Target (a DUF211 domain-containing protein from the TACK group): MSSRKPSIKRILLDVLKPREIPTIEISKKICEIDGISNVTVVVTEVDARTETLKVTIRGEDICYEKVASTLQEGGCVVRSVDEVEVGMQ

Starting antibody Fv: VH: EVQLVQSGAEVKKPGSSVKVSCKASGGTFSNHRFSWVRQAPGQGLEWMGVIYPLLGSTKYAQKFQGRVTITADESTSTAYMELSSLRSEDTAVYYCARDPYLALEDDTVYWGQGTLVTVSS VL: NFMLTQPHSVSESPGKTVTISCTRSSGNIEFYYVQWYQQRPGSAPTTVIYDNSERASGVPDRFSGSIDSSSNSASLTISGLKTEDEADYYCQSHGFFNNPNVFGGGTKLTVL

Here is the predicted structure of the unmutated complex.
Amino acid sequence: MSSRKPSIKRILLDVLKPREIPTIEISKKICEIDGISNVTVVVTEVDARTETLKVTIRGEDICYEKVASTLQEGGCVVRSVDEVEVGMQ
Amino acid sequence: EVQLVQSGAEVKKPGSSVKVSCKASGGTFSNHRFSWVRQAPGQGLEWMGVIYPLLGSTKYAQKFQGRVTITADESTSTAYMELSSLRSEDTAVYYCARDPYLALEDDTVYWGQGTLVTVSS
Amino acid sequence: NFMLTQPHSVSESPGKTVTISCTRSSGNIEFYYVQWYQQRPGSAPTTVIYDNSERASGVPDRFSGSIDSSSNSASLTISGLKTEDEADYYCQSHGFFNNPNVFGGGTKLTVL
């Protein structure tokens, strides 16, 4: 009997993005991370220098640290983790 | 008043390293990002990399990957660029530049005065 | 990755108008903000235009920037040319994660 472990299947992030990186580029880059199958991004607020995003990430065994580091390479700030869906594998 | 003051000119031998400093005053250091750009004699501007002091993250142009290290010290409001394994073609003026990032004030790119690095035997 | 292509040089007489082009090789230029820098000999660059068309503080209104999505290009237009406008001009735009900042090759403006 294989061991069971918790797996993050979905995560919703509140992200502050600098204006110079298009939403499409961020979405594609996150989607390239192993375990991620879908990324949905909604722009909820726009100001002179930044956009506030709700980023929904779906997949299997999502690694939050890899997602956060990818966003930080683009200069994005993860302000909060608003939702997490965890299931057993 | 925004000022970016860079360290002085350097003469280096091939194979050595150079570390250039860029002290920023005026405005919030961590609400901005800092790029390093070089210009060889008679040539155009060449982007080398960027640091986000708030996050501590960096990104380097592929050409310089493995040879360049960009750091920042928030306590002194200073960004640094170190280039290793110097060659004669690295002779250039090296500029730091402060970009708008999270700052909401009306801001443009500000440039340091430049640092001439000469690589000769 | 992508390139920004500028003419190597342009020249024009005082009082006339010049336009310097900047063509983006890939990606839609209207999704990536364009900046323009002026560099006089022996000096650091200074910002002339940011965010496609906004003039930096202290820049005269005879400098203007624009985007043409059909040609995937940006333009810097300088009207009423003055001898003090003689400089190198660089466009710059943002790119993909591997090359977040790209400069055009630069255009030498001569005012004769």
């Amino acid at each position: 009997m294989s061991s069971r472990k918790p797996s993050i299947k979905r995560i919703l992030l509140d992200v502050l993005k600098p204006r110079e990186i298009p939403t499409i580029e961020i979405s594609k880059k996150i989607c390239e991370i192993d375990g991620i199958s879908n990324v949905t991004v909604v722009v909820t607020e726009v100001d002179a220098r930044t956009e506030t995003l709700k980023v929904t990430i779906r997949g299997e065994d999502i690694c939050y640290e890899k997602v956060a580091s990818t966003l930080q390479e683009g200069g994005c700030v993860v302000r909060s983790v608003d939702e997490v869906e965890v299931g057993m594998q | 008043e925004v000022q970016l003051v860079q360290s002085g000119a350097e003469v280096k031998k091939p194979g050595s390293s150079v570390k250039v400093s860029c002290k920023a005053s005026g405005g919030t250091f961590s609400n901005h990002r800092f790029s390093w750009v070089r210009q060889a004699p008679g040539q155009g501007l060449e982007w080398m990399g960027v640091i986000y002091p708030l996050l501590g993250s960096t990104k380097y142009a592929q050409k310089f990957q493995g040879r360049v290290t960009i750091t920042a010290d928030e306590s002194t409001s200073t960004a640094y660029m170190e280039l290793s394994s110097l060659r004669s073609e690295d002779t250039a003026v090296y500029y730091c530049a402060r970009d708008p990032y999270l700052a909401l004030e009306d801001d443009t790119v500000y440039w340091g005065q430049g640092t001439l690095v000469t690589v000769s035997s | 990755n992508f390139m920004l292509t500028q003419p190597h040089s342009v020249s024009e007489s005082p009082g006339k108008t010049v336009t310097i082009s900047c063509t983006r090789s890939s990606g839609n230029i209207e999704f990536y903000y364009v900046q323009w820098y002026q560099q006089r000999p022996g000096s650091a660059p200074t910002t002339v235009i940011y965010d496609n068309s906004e003039r930096a503080s202290g820049v005269p209104d005879r400098f203007s920037g624009s985007i043409d999505s059909s040609s995937n290009s940006a333009s810097l237009t300088i009207s009423g040319l003055k001898t003090e406008d003689e400089a190198d001009y660089y466009c710059q735009s943002h790119g993909f994660f591997n090359n977040p900042n790209v400069f055009g090759g630069g255009t030498k403006l001569t005012v004769l």

Binder residues are marked HC or LC for heavy or light chain, and numbering is sequential along each chain. The site centers on target loops bearing Arg19, Glu20, Arg49 and Gly75, flanked by helices. At the start, HC Arg33 pairs with target Glu20 and LC Asp51 with both target arginines. HC Tyr52, Leu55 and Tyr101 gather around target Gly75, while CDR-L3 rests against the helices. All structures and binding changes here are computed, and none has been measured at the bench.

Trial 1 combines HC Ser57Asn and HC Tyr101Gln, and the predicted effect is to reduce binding sharply relative to the start. HC Ser57, in CDR-H2, hydrogen bonds to the backbone of target Gln72. HC Tyr101, in CDR-H3, lies against target Pro18 and Gly75 and hydrogen bonds to the glycine's backbone. The variant has no reliable docked structure. Losing the ring is a plausible cause, but the two substitutions cannot be separated.

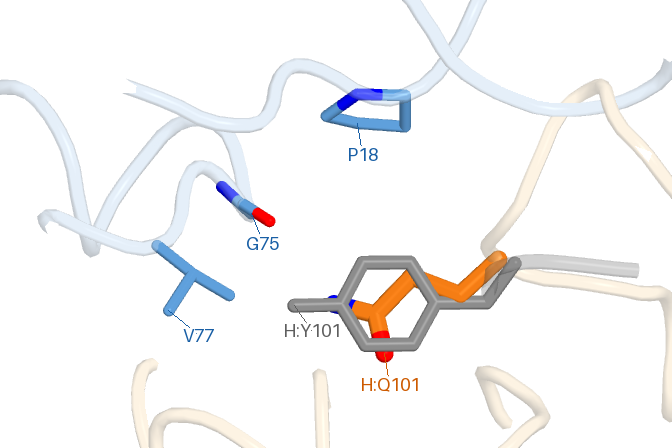
HC Tyr101Gln is overlaid on the earlier pose near target Pro18, Gly75 and Val77, with the old side chain gray, the new one orange and target residues blue. Here and below, any dashes link polar atoms that lie close in one sampled model; only those that persist from model to model count as bonds in the text.

In trial 2, LC Asp51Gln within CDR-L2 is predicted to strongly disfavor binding. The aspartate forms salt bridges with target Arg19 and Arg49, and with neutral glutamine the complex cannot be modelled confidently. This basic patch probably needs a countercharge here.

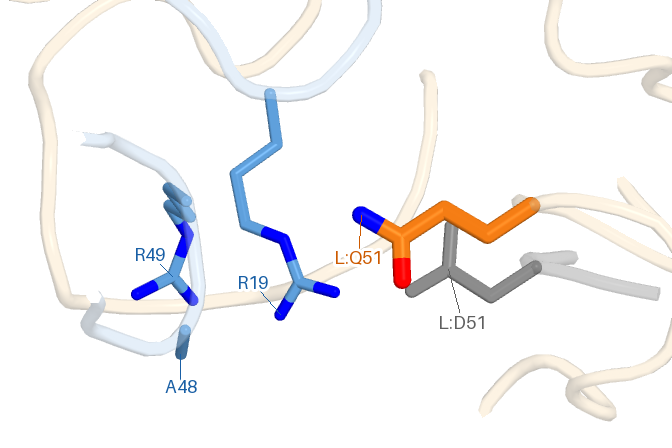
LC Asp51Gln is shown with target Arg19, Ala48 and Arg49.

Trial 3 is LC Phe97Trp in CDR-L3: predicted binding improves. The phenylalanine touches target Ile21, Ile26, Lys29 and Gly74. Tryptophan keeps the last two and trades the isoleucines for target Thr70 and Glu73, suggesting that the larger ring spans the two helices better. This variant becomes the running best.

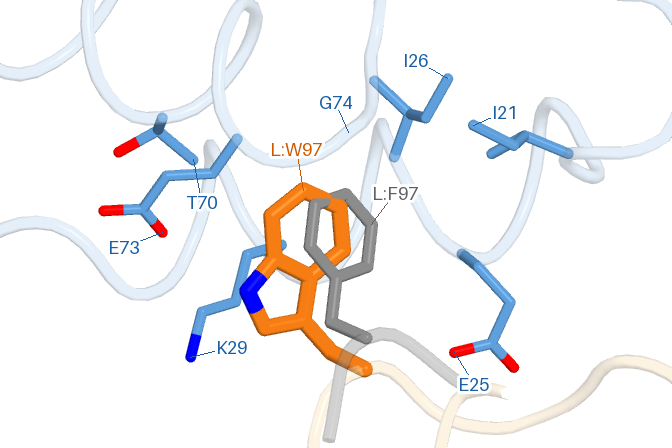
LC Phe97Trp is shown among target Ile21, Ile26, Lys29, Thr70, Glu73 and Gly74.

Trial 4 pairs HC Tyr101Asn with HC Leu102Val, and what this does to modelled binding is cut it severely. HC Leu102 only grazes target Leu16, Thr50 and Val77 in the running best, whereas HC Tyr101 supplies both packing and a hydrogen bond. I suspect asparagine is too short to replace the tyrosine, though there is no dependable structure to check.

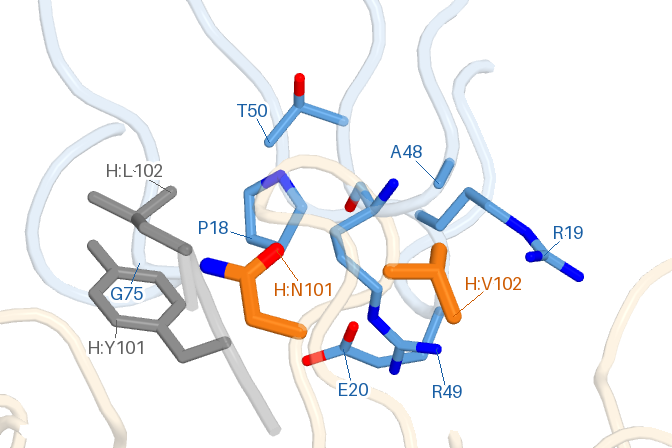
HC Tyr101Asn and HC Leu102Val are overlaid on the earlier pose near target Pro18, Arg49, Thr50 and Gly75.

In trial 5, HC Arg33Tyr with HC Tyr101Ala heavily disfavors binding in the prediction. The first removes the CDR-H1 charge that pairs with target Glu20, and the second strips away the ring over target Pro18 and Gly75. No convincing pose emerges, and this pair alone cannot show which loss matters.

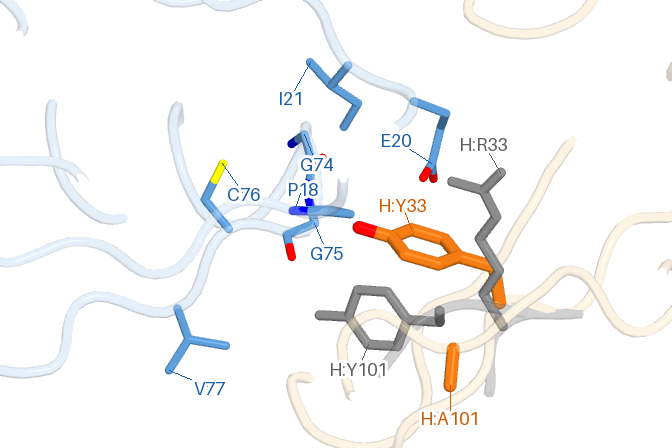
HC Arg33Tyr and HC Tyr101Ala are overlaid on the earlier pose near target Pro18, Glu20 and Gly75.

Trial 6 is HC Arg33Tyr alone: computed binding deteriorates greatly versus the running best. The docking is again uncertain, even with HC Tyr101 present. Tyrosine cannot reproduce the salt bridge to target Glu20, and its rigid ring may fit poorly where the flexible arginine lies.

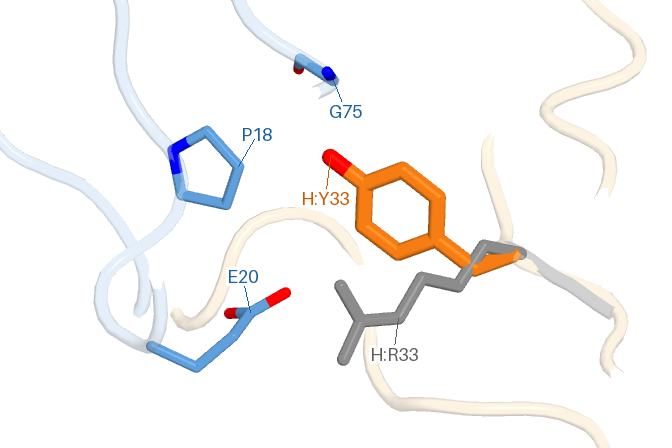
HC Arg33Tyr is overlaid on the earlier pose beside target Pro18, Glu20 and Gly75.

Trial 7 brings HC Leu102Ile and LC Tyr33Glu, whose expected effect is to weaken binding greatly. LC Tyr33, in CDR-L1, hydrogen bonds to target Arg19 and rests against both it and target Glu20. A glutamate would give up that aromatic surface and might repel target Glu20. That seems more disruptive than reshaping the lightly engaged HC Leu102, but the variant yields no trustworthy structure to confirm it.

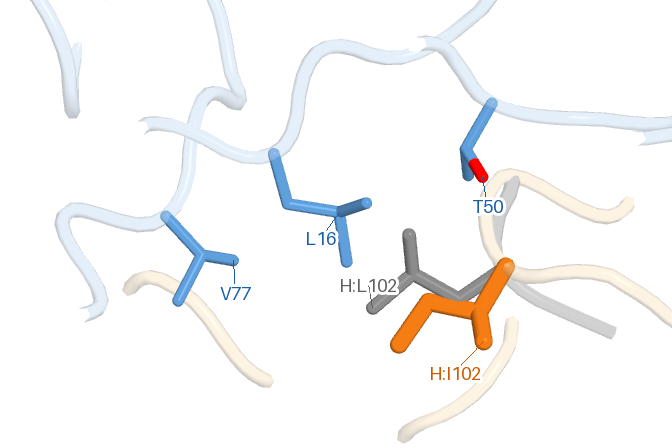
HC Leu102Ile is overlaid on the earlier pose near target Leu16, Thr50 and Val77.

In trial 8, HC Arg33Lys with HC Leu55Ser is predicted to disfavor binding. Lysine preserves the salt bridge to target Glu20 but loses arginine's packing against it. In CDR-H2, serine makes no lasting contact where leucine covers target Gln72 and Gly75. Either loss of packing could explain the decline.

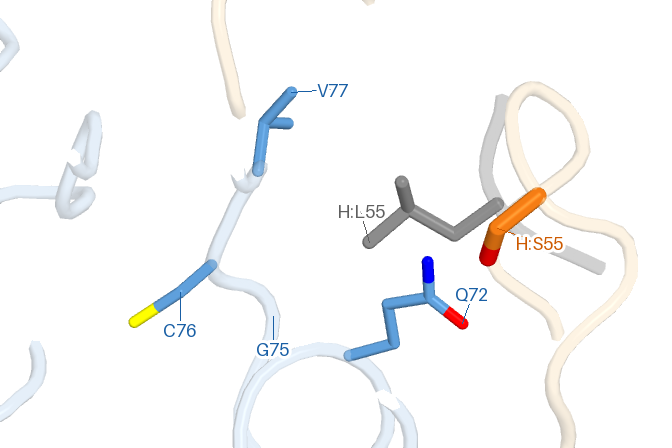
HC Leu55Ser is shown with target Gln72, Gly75, Cys76 and Val77.

Trial 9 is HC Leu55Asn: predicted binding falls far below the running best. Asparagine is close to leucine in size but polar, so the patch at target Gln72 and Gly75 may prefer a nonpolar cover. With no reliable pose, the contacts do not explain why this fares worse than the serine-containing pair.

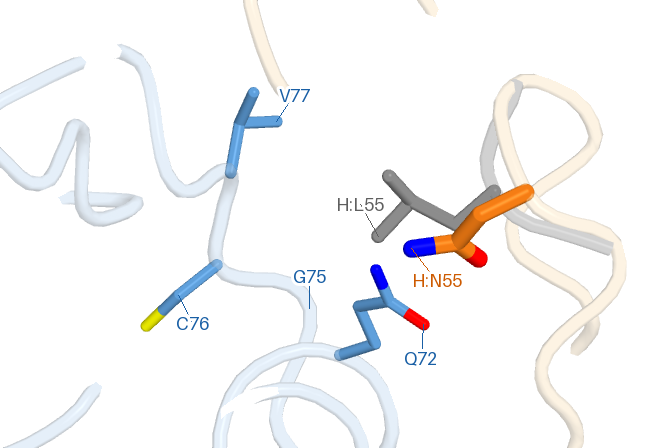
HC Leu55Asn is shown with target Gln72, Gly75, Cys76 and Val77.

Trial 10 makes HC Tyr52Phe and HC Leu55Ile, and the effect on computed binding is a steep reduction. HC Tyr52 sits against target Gly74 and Gly75, beside the leucine's patch. Removing a hydroxyl and moving a branch point look conservative, yet the binder can no longer be placed confidently. Glycines leave the backbone exposed to close approach, so exact shape may matter here, although neither substitution is isolated.

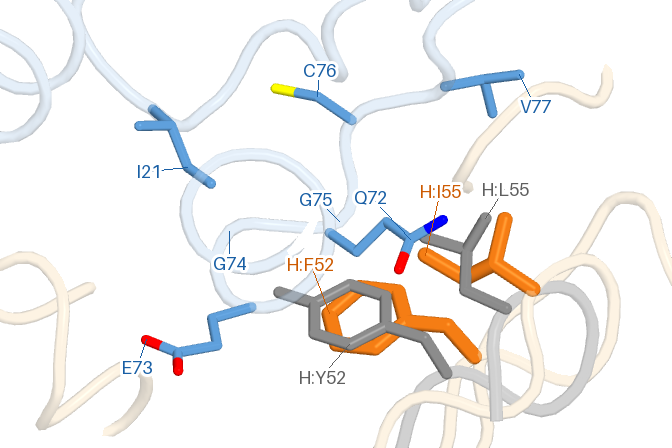
HC Tyr52Phe and HC Leu55Ile are shown near target Gln72, Gly74 and Gly75.

In trial 11, LC Phe96Pro within CDR-L3 disfavors modelled binding. Phenylalanine leans on target Glu25, which proline hardly reaches. LC Trp97 gains contact with target Ile21 and Ile26, and HC Leu102 with target Leu16, but HC Arg33 loses its packing against target Glu20. Proline's constrained backbone may shift how the binder sits.

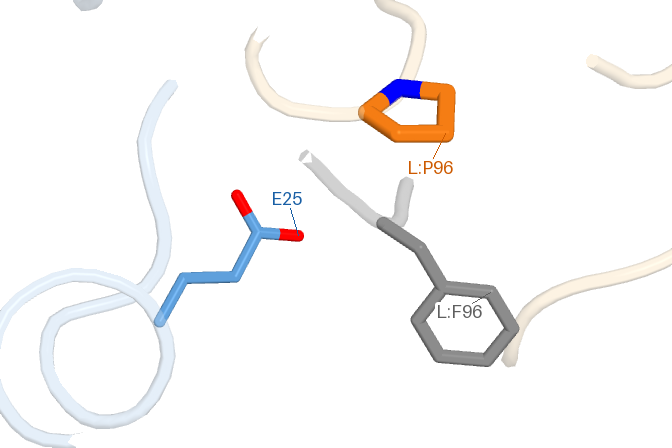
LC Phe96Pro is shown beside target Glu25.

Trial 12 is HC Leu104Ser with LC Phe96Thr: predicted binding improves over the running best. At HC 104, in CDR-H3, leucine's packing against target Arg49 gives way to a hydrogen bond from the serine's backbone. HC Asp107 gains a salt bridge to that arginine, HC Tyr52 a hydrogen bond to target Glu20, and LC Trp97 contact with target Ile26.

Meanwhile, LC Thr96 only brushes target Glu25, and LC Tyr32 loses its hold on that residue, so those contacts appear expendable in this setting. A more polar environment for target Arg49 may be the benefit, but the credit belongs to the pair, and both are carried forward.

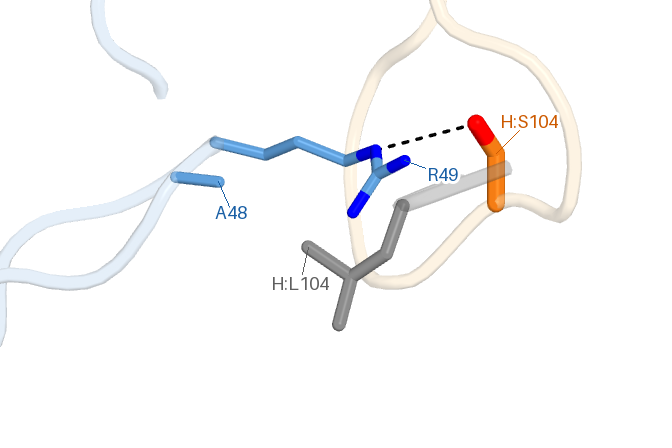
HC Leu104Ser is shown with target Ala48 and Arg49.

Trial 13 introduces HC Asp107Asn and LC Phe31Asp, and the predicted effect is to improve binding greatly. HC Asn107, in CDR-H3, stays against target Arg49 without the salt bridge. LC 31, in CDR-L1, has no persistent target contact before or after.

The gains appear elsewhere: LC Tyr32 meets target Glu20, LC Tyr33 meets target Arg49, and LC Gly95 forms a backbone-to-backbone hydrogen bond with target Glu20. The HC Tyr52 bond to target Glu20 and the LC Asp51 bridge to target Arg19 disappear. The light chain seems to settle differently, though the contacts do not reveal which substitution drives this. Both join the running best.

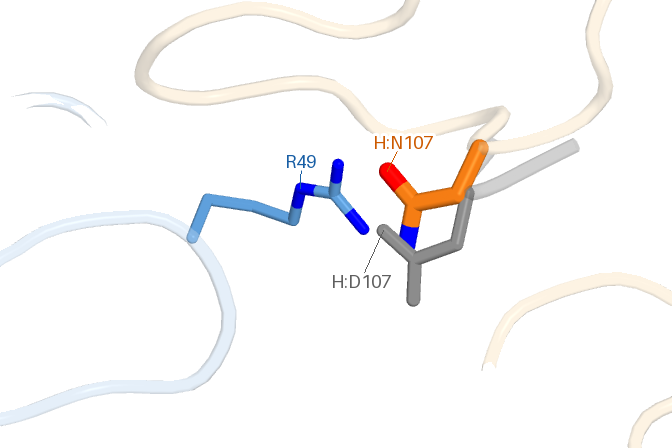
HC Asp107Asn is shown beside target Arg49.

In trial 14, HC Leu55Thr with LC Tyr32Ala is computed to strongly disfavor binding. Threonine keeps contact with target Gln72 but not Gly75, and alanine scarcely reaches target Glu20. HC Tyr52 also loses target Gly74, and LC Trp97 loses target Ile21 while gaining a backbone hydrogen bond to target Glu25. The smaller side chains probably leave two patches poorly covered.

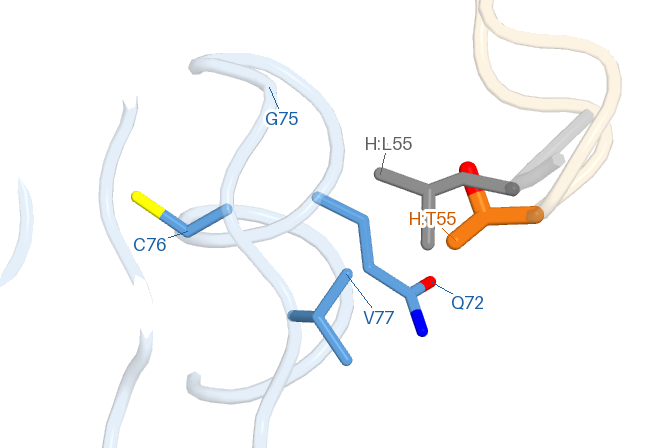
HC Leu55Thr is shown with target Gln72, Gly75, Cys76 and Val77.

Trial 15 is LC Tyr32Phe with LC Gly95Arg: expected binding deteriorates sharply versus the running best. Both original residues engage target Glu20, the tyrosine by packing and the CDR-L3 glycine through its backbone. Arginine could crowd that close approach or alter the loop's conformation. No credible pose results, however, and the missing hydroxyl may also contribute.

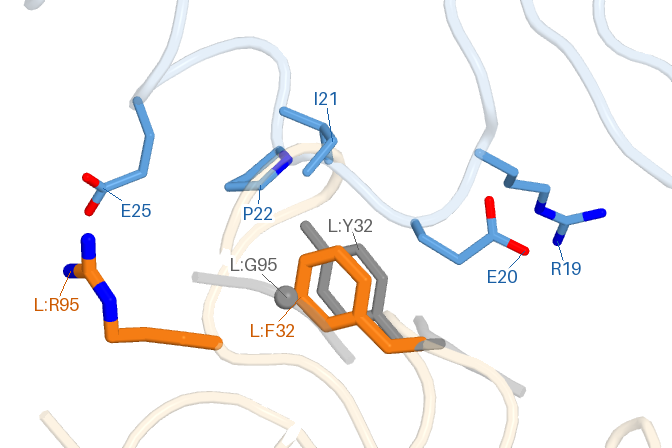
LC Tyr32Phe and LC Gly95Arg are overlaid on the earlier pose near target Arg19, Glu20, Pro22 and Glu25.

Trial 16 makes LC His94Asn in CDR-L3, and its effect on predicted binding is to reduce it. Asparagine retains histidine's contact with target Glu20 and adds a hydrogen bond to its backbone, while the LC Trp97 backbone bonds to target Glu25. However, LC Gly95 and LC Tyr32 lose their contacts with target Glu20, and LC Tyr33 loses target Arg49. The new bonds apparently do not repay what the neighbors give up.

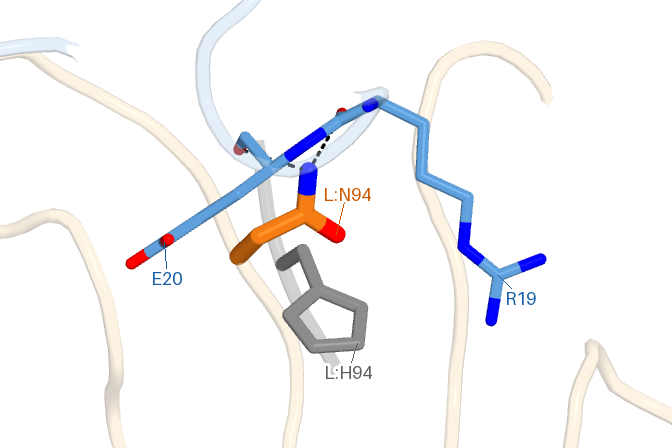
LC His94Asn is shown with target Arg19 and Glu20.

In trial 17, HC Ser57Thr with HC Thr58Ile, both within CDR-H2, heavily disfavors modelled binding. HC Thr57 keeps the hydrogen bond to the target Gln72 backbone but shifts its packing to target Glu73, and HC Ile58 loses threonine's faint contact with that glutamate. New polar contacts form with target Gln72, Arg49 and Arg19. Yet HC Tyr52, LC Tyr32 and LC Tyr33 lose their packing against target Gly74, Glu20 and Arg49, respectively. The added bulk may unseat these rings.

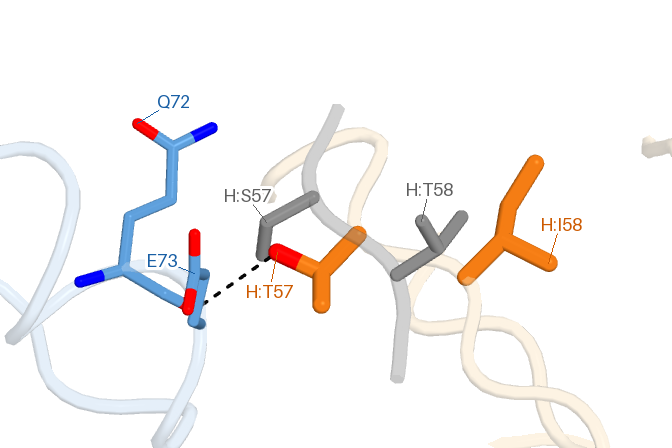
HC Ser57Thr and HC Thr58Ile are shown with target Gln72 and Glu73.

The overall best is the trial 13 design, carrying HC Leu104Ser, HC Asp107Asn, LC Phe31Asp, LC Phe96Thr and LC Phe97Trp. Its interface is confidently modelled, and it is predicted to bind far better than the start.

Its sequence: VH: EVQLVQSGAEVKKPGSSVKVSCKASGGTFSNHRFSWVRQAPGQGLEWMGVIYPLLGSTKYAQKFQGRVTITADESTSTAYMELSSLRSEDTAVYYCARDPYLASEDNTVYWGQGTLVTVSS VL: NFMLTQPHSVSESPGKTVTISCTRSSGNIEDYYVQWYQQRPGSAPTTVIYDNSERASGVPDRFSGSIDSSSNSASLTISGLKTEDEADYYCQSHGTWNNPNVFGGGTKLTVL

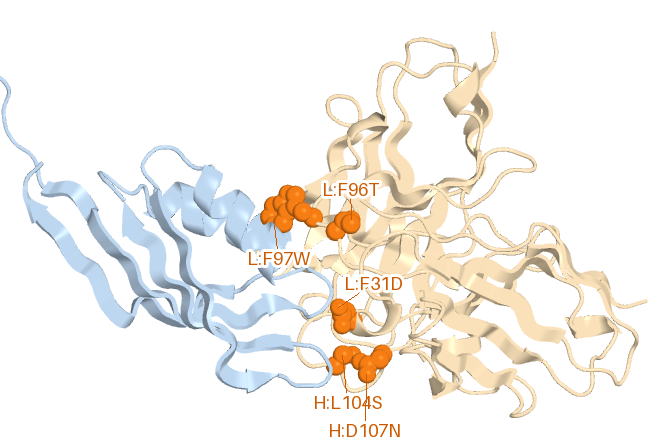
The whole complex shows the target in pale blue and the binder in pale orange, with side chains that differ from the start as orange spheres.

For this target, single substitutions show that the predictions favor tryptophan at LC 97 against the helices, an acid at LC 51 facing target Arg49, leucine at HC 55 over target Gln72 and Gly75, and histidine at LC 94 beside target Glu20. They also favor arginine over tyrosine at HC 33, although its salt bridge is not among the final design's contacts.

With less certainty, because the evidence comes from pairs, they favor tyrosines at HC 52, HC 101, LC 32 and LC 33, glycine at LC 95 and serine at HC 57 for hydrogen bonds to the target backbone, and small neutral polar residues at HC 104 and HC 107 near target Arg49. They argue against neutralizing LC Asp51, trimming the interface tyrosines, adding bulk at close backbone contacts, and accepting a new hydrogen bond at the cost of surrounding packing.